Binder variants against a PAAR motif family protein

The starting design is a 90-residue minibinder that lays the edge of its sheet against a strand of its target, a PAAR motif family protein. All structures and binding effects here are computed predictions, and experiments might show otherwise.

Target sequence: MSRAFIVEGDAHSHGGHVLAGSEHAGIDGQAFACEGHPAICLLHGRTHIEGASSHLNIHGRKTALDGDKLACGATLIAGRQGRAKHQ

Starting binder: MKKEIIKEAKKLFLKLADKEDKKNAEAKDLDKEDPNLVLVKINNILFIFDLETKESGFVVPDGKSKEAMDRLEKIAKEVIKKVKKKFGLN

Structure prediction before any mutation:
């Protein structure tokens, strides 16, 4: 079963969203989110993707998938697009 | 190596796709800087291969019916499967 890639602007379980993603790849102008990329959390302030689960790397950064975590403990939600999937 | 993977992905897409999907099936290489990354667009489907980790992904185009997008997703998955098998990326 294919999991969706996270992109900039995608929401997470604490409230807030991914602020930026890869400069090298994306979908419709929304960058793929990877390990270390920033997010804003309404509960915890500025945070980042930590523990991205995909081993598909874009310029050395692991891509994040639906269900992956932020450092603050929030769970990422692939809600902005269903067209980009890890295979 | 990347050029051979791109050529094979285009060949397989053309073999599996409907006549309408073949209309503009040029392969556009979108990243020439990372030797371990194949980032190629074929008929508006983005194919992503990580040659070091052997993981992959795809992006189907927007603006199509759900049925058309589902059909393109099936094609993309099959192209990836066969490319991985041919080049030992599985």
């Amino acid at each position: 079963m294919s999991r969706a890639f996270i992109v900039e602007g995608d929401a997470h379980s604490h409230g807030g969203h991914v602020l930026a993603g890869s400069e090298h790849a994306g979908i419709d102008g929304q960058a793929f989110a990877c390990e270390g990329h920033p997010a804003i959390c309404l509960l915890h302030g500025r945070t980042h993707i930590e523990g991205a689960s995909s081993h598909l790397n874009i310029h050395g950064r692991k891509t994040a998938l639906d269900g992956d975590k932020l450092a603050c403990g929030a769970t990422l939600i692939a809600g902005r697009q269903g067209r980009a999937k890890h295979q | 190596m990347k050029k051979e993977i791109i050529k094979e992905a285009k060949k397989l897409f053309l073999k599996l796709a409907d006549k309408e999907d073949k209309k503009n099936a040029e392969a556009k290489d979108l990243d020439k800087e990372d030797p371990n990354l194949v980032l190629v667009k074929i008929n508006n489907i983005l194919f992503i291969f990580d040659l070091e980790t052997k993981e992959s992904g795809f992006v189907v185009p927007d603006g199509k019916s759900k049925e058309a997008m589902d059909r393109l997703e099936k094609i993309a998955k099959e192209v990836i499967k066969k490319v991985k098998k041919k080049f030992g990326l599985n």

Binder strand 4 pairs through the backbones of S56, F58 and V60 with target Q87, K85 and R83. From strand 3, binder L46 and I48 rest on target F32, while helix 2 leans over the paired target strand. Binder loops reach target H55 and H59. Each mutant is compared with the baseline, meaning the best design up to that point.

Predicted affinity for the D62K/K66E mutant goes up. Binder D62, in the loop after strand 4, forms a salt bridge with target R83 but sits near the acidic target D28. Lysine removes that like-charge pairing and lies against target Q30 and Q81. On helix 2, E66 bridges to R83 where K66 had no steady partner. Better charge matching is a plausible cause, though this mutant cannot separate the swaps. Both enter the baseline.

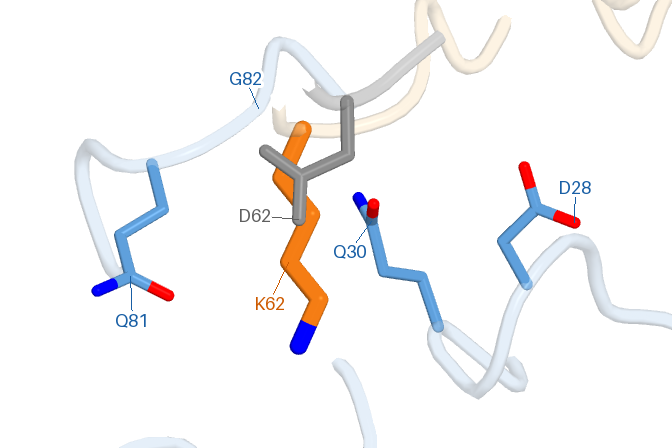
D62K near target D28, Q30 and Q81, with the old binder laid onto the new pose, the old side chain gray, the new one orange and target residues blue. In every panel, a dashed line is a polar contact in that particular model; the text follows the consensus of the predictions, so the two can differ.

Should K84V be adopted, the target is expected to be held far more weakly. Binder K84, on helix 2, hydrogen bonds to the backbone of target Q87. A valine side chain cannot do that, which may be why no reliable complex emerges. Lysine stays.

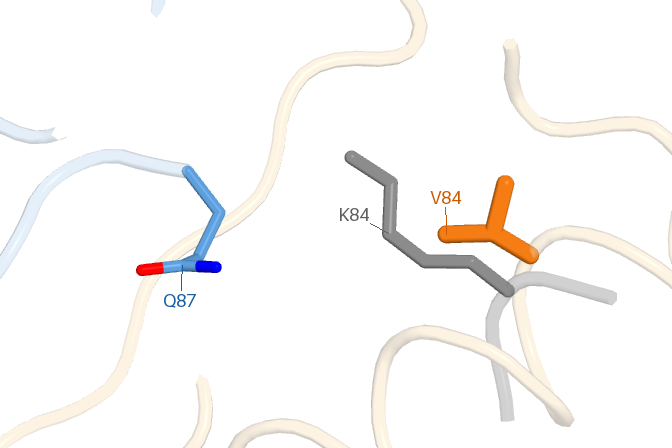
K84V beside target Q87.

The short version for K41Y: much worse predicted binding. Binder K41, on strand 2, rests against target I27, and with tyrosine the binder has no convincing placement. Perhaps a rigid ring cannot fit where the flexible chain does. The baseline stands.

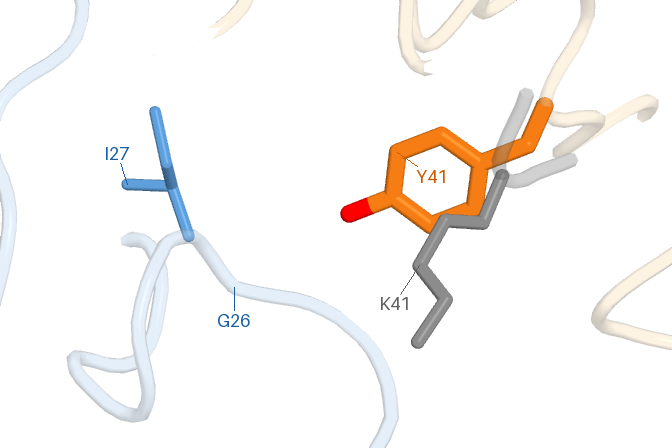
K41Y with target G26 and I27.

The D50I mutant's modelled engagement with the target fades sharply. Binder D50, on strand 3, hydrogen bonds to the backbone of target N57. Isoleucine would presumably leave that backbone group without a partner, and the docking becomes uncertain. Aspartate is kept.

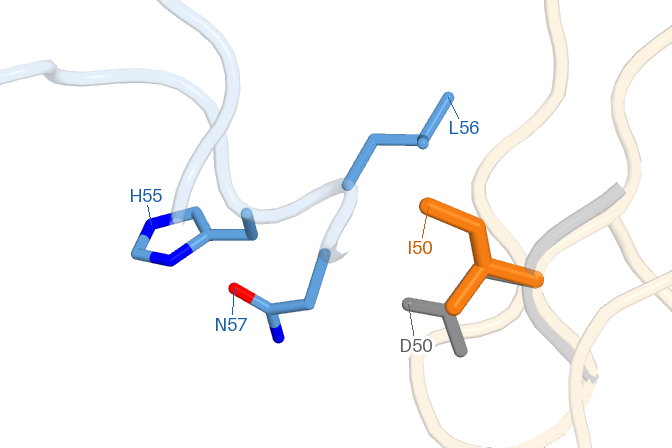
D50I laid onto the earlier pose, near target H55, L56 and N57.

Following F58H, predicted binding is reduced. Binder F58 pairs with the backbone of target K85 and spreads its ring over target R83, K85 and Q87. The smaller, more polar histidine probably covers their aliphatic stems less well, though the mutant's pose is too uncertain to confirm it. The swap is dropped.

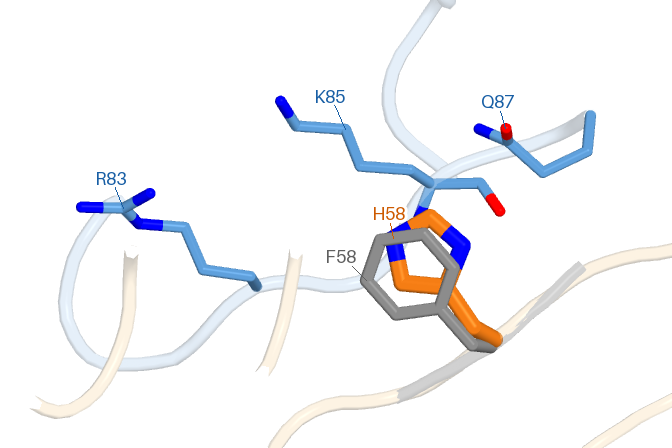
F58H laid onto the earlier pose, against target R83, K85 and Q87.

Predicted affinity for E66Q stays about the same. Glutamine gives up the salt bridge to target R83. Elsewhere, binder D31 and D34 gain contact with target H59, while packing on target G26 and I27 is lost. The bridge looks dispensable or readily compensated, but the baseline keeps E66.

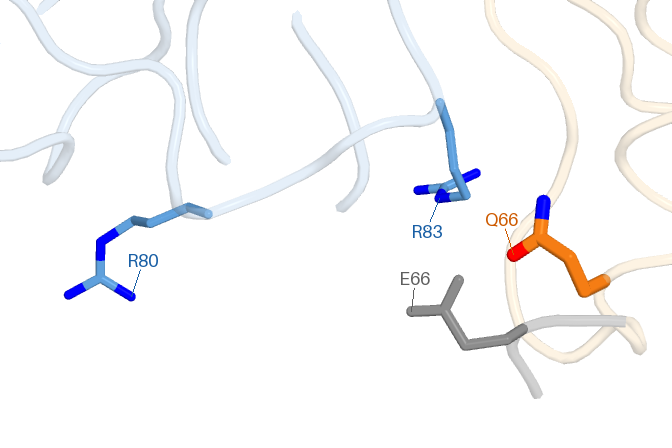
E66Q near target R80 and R83.

With D31Y, the target should be held more weakly, according to the prediction. Binder D31 hydrogen bonds from its loop to target H59, and the tyrosine version finds no dependable pose. A short carboxylate seems to suit that histidine better than a bulky ring, and D31 remains.

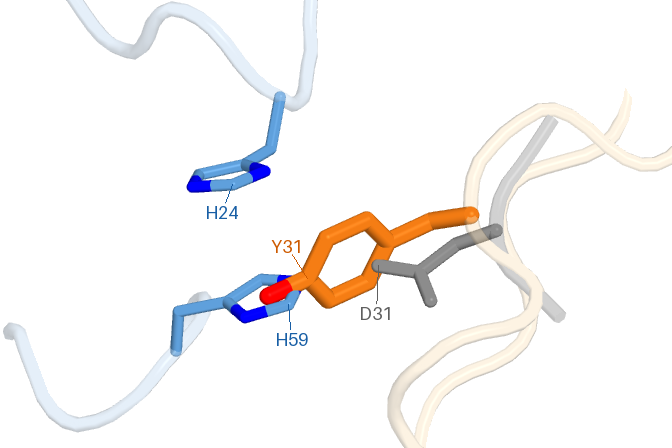
D31Y laid onto the earlier pose, beside target H24 and H59.

For K41R/P61D, the forecast is much worse binding. Binder K41 touches target I27, and the loop residue P61 touches target D28. An aspartate there could repel D28 and loosen the loop, but the mutant has no trustworthy pose and the arginine may share the blame. Neither swap is kept.

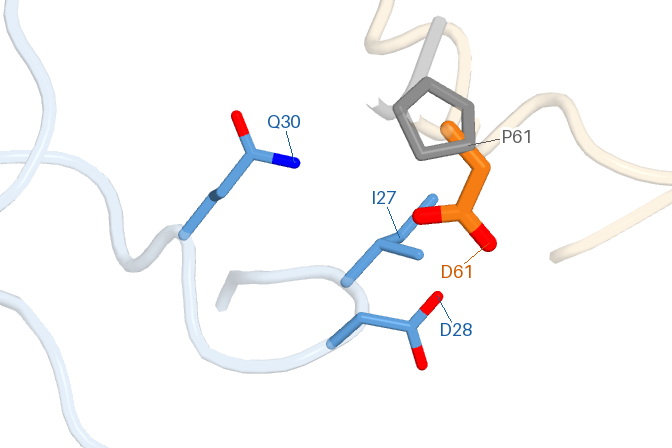
P61D with target I27, D28 and Q30.

The E66S/D70A mutant's computed engagement remains roughly steady. Both helix 2 acids lose their salt bridges to target R83, and contact again shifts from target G26 and I27 toward H59. Such bridges may be worth little when water competes for the charges. The baseline is unchanged.

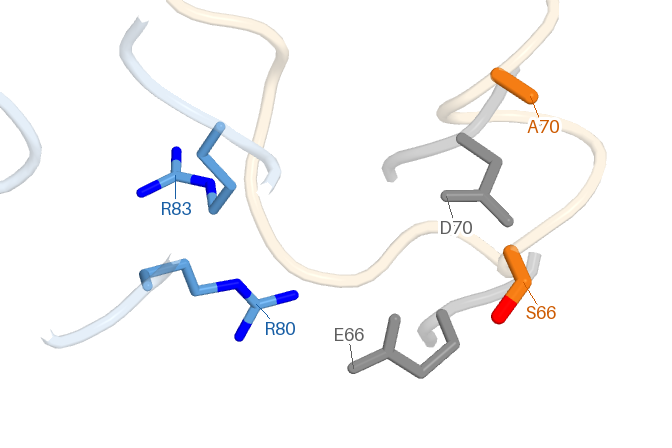
E66S/D70A near target R80 and R83.

Following T53S, predicted binding is enhanced. In this binder loop, serine touches target H55 and hydrogen bonds to its backbone just as threonine does. Binder D50 gains packing on target L56, while binder K77 leaves target Q87. Losing a methyl may let the loop settle, although the contacts offer no clear explanation. S53 joins the baseline.

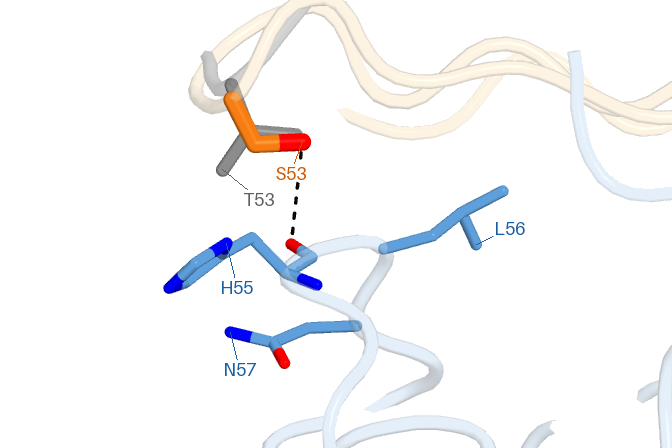
T53S beside target H55, L56 and N57.

Predicted affinity for I48T drops steeply. From strand 3, binder I48 sits among target F32, L56 and I58, a distinctly hydrophobic patch. Threonine offers less carbon surface and would put a hydroxyl there, a likely reason that no well-defined complex appears. Isoleucine stays.

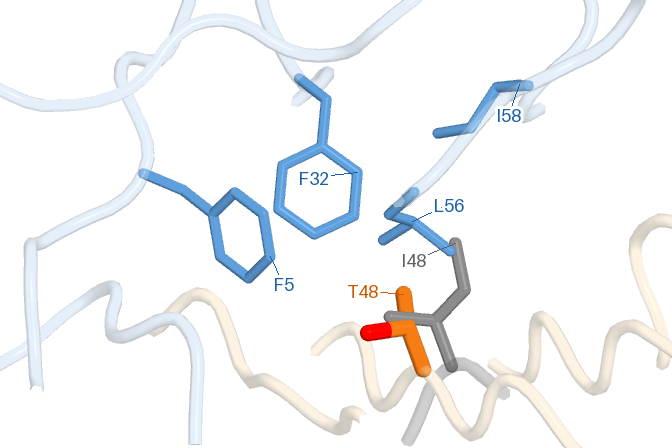
I48T among target F5, F32, L56 and I58.

Should N44V be adopted, a weaker hold on the target is expected. Binder N44, in a loop, hydrogen bonds to target D28, whereas valine makes no lasting contact. The missing polar partner is the simplest reading, and the swap is set aside.

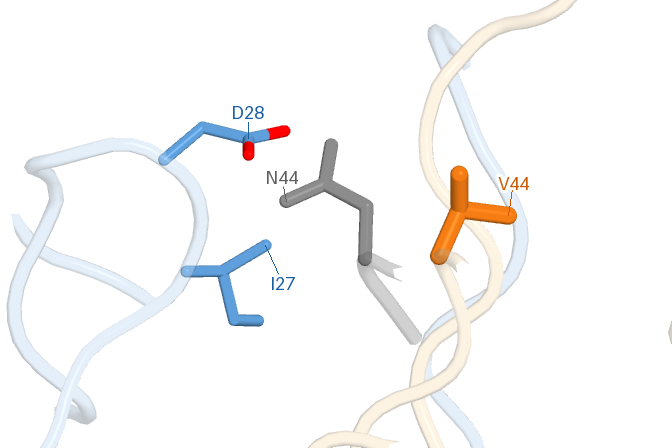
N44V near target I27 and D28.

The short version for L39V/D70S: worse predicted binding. On strand 2, valine still touches target A25 as leucine does, but S70 loses the bridge to target R83. Binder E66, N44 and V59 also lose their contacts with target R83, D28 and I27, respectively. Since D70 was removed earlier with little effect, suspicion falls on L39V, though it is not tested alone. The baseline holds.

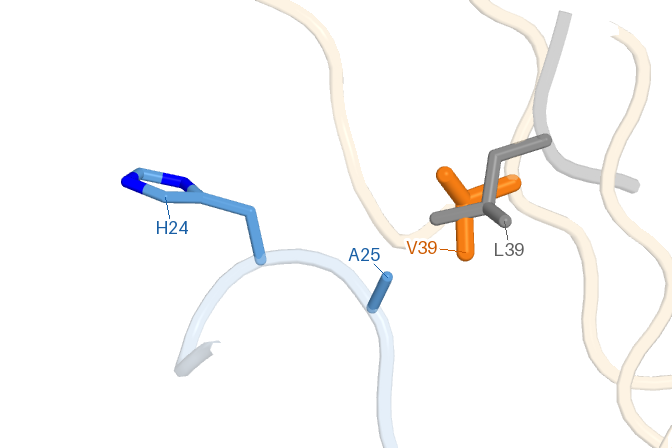
L39V with target H24 and A25.

The V59A mutant's modelled engagement intensifies greatly. On strand 4, binder V59 touches target I27, F32 and A84; alanine keeps I27 and A84 and lets go of F32. Binder L37 now reaches target I58, I48 reaches target F5 and D34 reaches target H59, while the K41 and N44 contacts lapse. The smaller side chain may let the sheet reseat on the hydrophobic patch. A59 is carried forward.

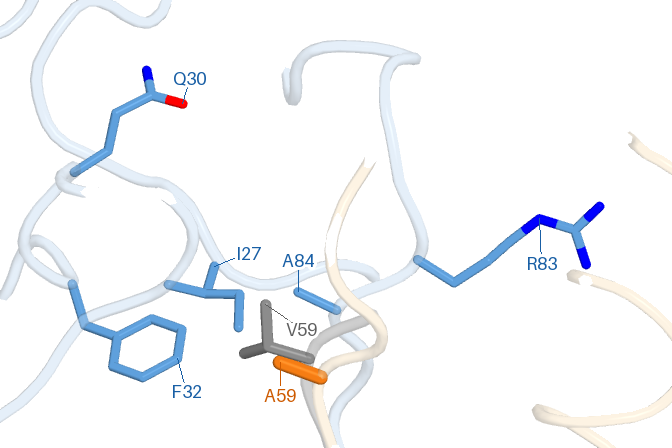
V59A facing target I27, F32 and A84.

Following K62D, predicted binding is sharply reduced. In this baseline, binder K62 lies against target D28 and Q81, with a backbone hydrogen bond to D28. Aspartate loses these and puts two negative charges close together. This lone reversal suggests that position 62 drove much of the gain from D62K/K66E. Lysine is retained.

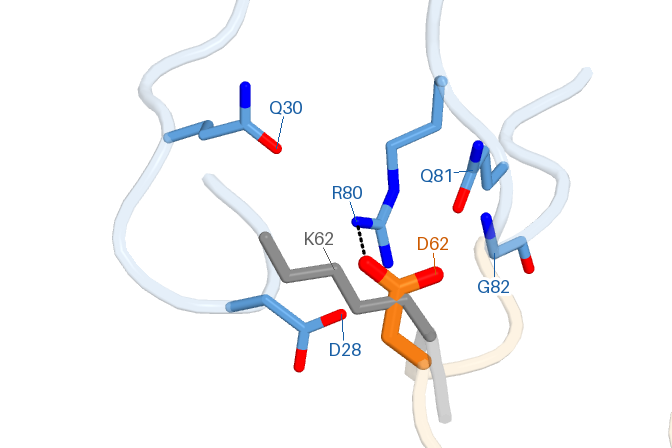
K62D near target D28, Q30, R80 and Q81.

Predicted affinity for V79I is essentially unchanged. Neither side chain at this helix 2 position makes steady contact with the target. Binder K77 comes near the like-charged target K85 and binder M69 leaves target G82, at no evident net cost. V79 stays.

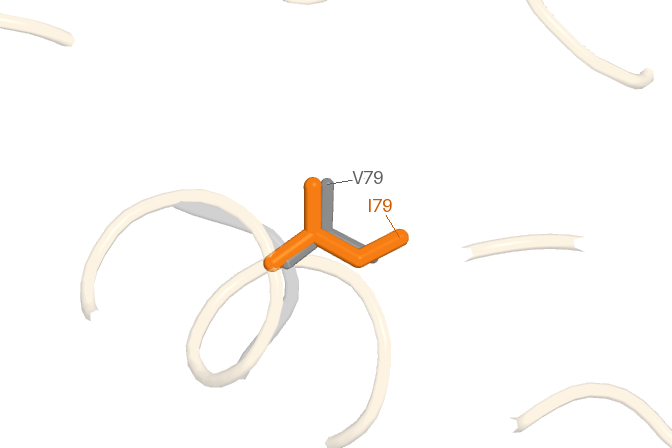
V79I, with no target residue close enough to draw.

With V60T/K62N, the target is predicted to be held more weakly. Binder T60 preserves the strand pairing with target R83 but loses valine's packing against it. N62 touches target D28 and R83, without lysine's charge, its Q81 contact or the backbone bond to D28. Either swap could be responsible, and neither is kept.

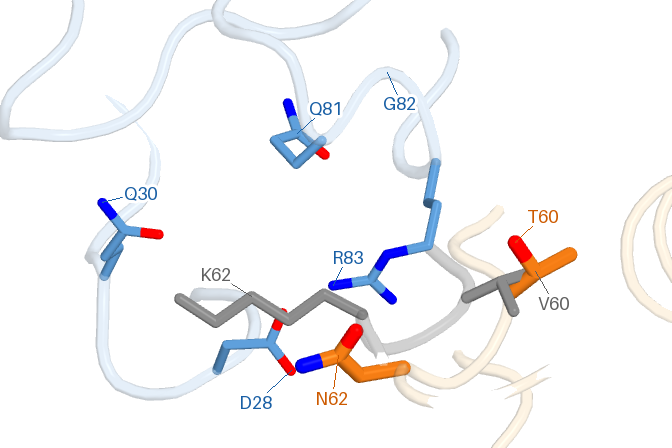
V60T/K62N beside target D28, Q81 and R83.

For S56G/K62D, the prediction is far worse binding. Binder G56 still pairs with the backbone of target Q87, though glycine may make strand 4 floppier. D62 finds a salt bridge with target R80 but again sits near target D28. K62D alone is enough for a large loss, so glycine's part is unknown. The baseline stands.

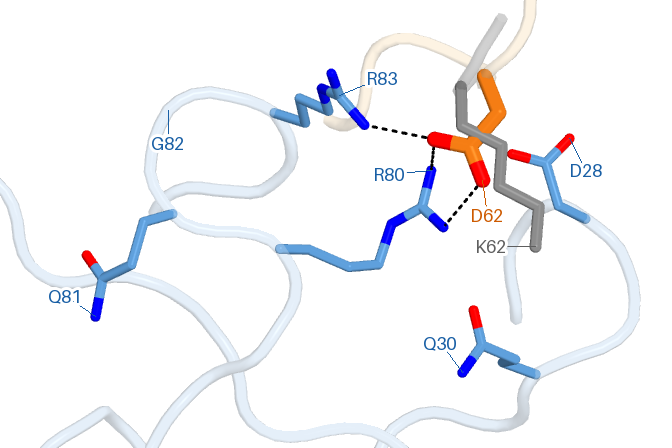
K62D with target D28, R80, Q81 and R83.

The A59W mutant's computed engagement fades. Tryptophan keeps target I27 and A84 and adds V7, Q30, A31 and F32. Yet the contacts with target F5, I58 and H59 that arrived with alanine all disappear. Like valine, it may hold the sheet out of the seating that alanine allows, so A59 remains.

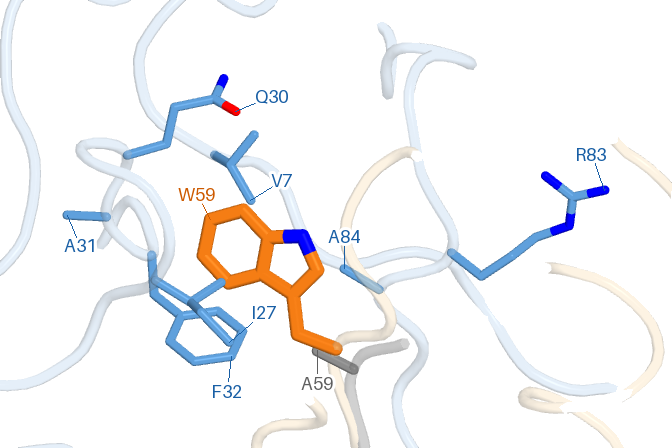
A59W among target V7, I27, Q30, A31, F32 and A84.

The best design overall is T53S/V59A/D62K/K66E, which has a confidently modelled interface and is predicted to bind far better than the start.

Final binder: MKKEIIKEAKKLFLKLADKEDKKNAEAKDLDKEDPNLVLVKINNILFIFDLESKESGFAVPKGKSEEAMDRLEKIAKEVIKKVKKKFGLN

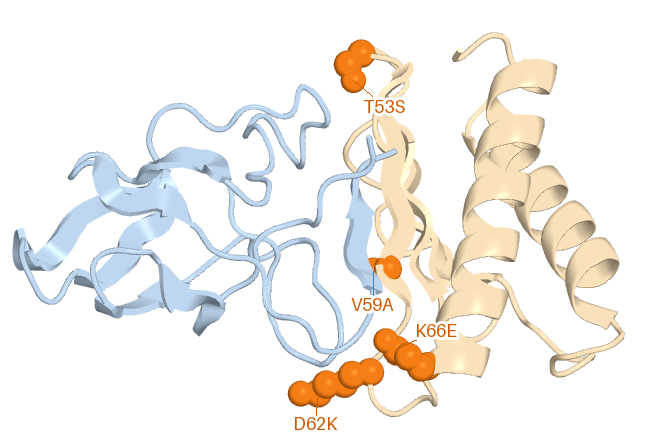
The whole final complex, with the target pale blue, the binder pale orange and the side chains that differ from the start as orange spheres.

Against this target, the predictions favor an edge strand paired through binder positions 56, 58 and 60, with phenylalanine at 58 and, less certainly, valine at 60. They favor hydrophobic isoleucine at binder 48 for the patch around target F32 and L56, and alanine over valine or tryptophan at binder 59. Near target D28 they prefer lysine at binder 62, and along the target loop from H55 to H59 they prefer short polar binder residues: D31, D50 and S53.

They also favor leaving binder K41, N44 and K84 alone, even though these make no steady target contact in the final complex, whereas the acids at 66 and 70 appear negotiable. What they disfavor is an acid beside target D28, a polar group in the hydrophobic patch, a greasy or bulky replacement for a hydrogen-bonding side chain, and extra local packing that costs contacts across the rest of the interface.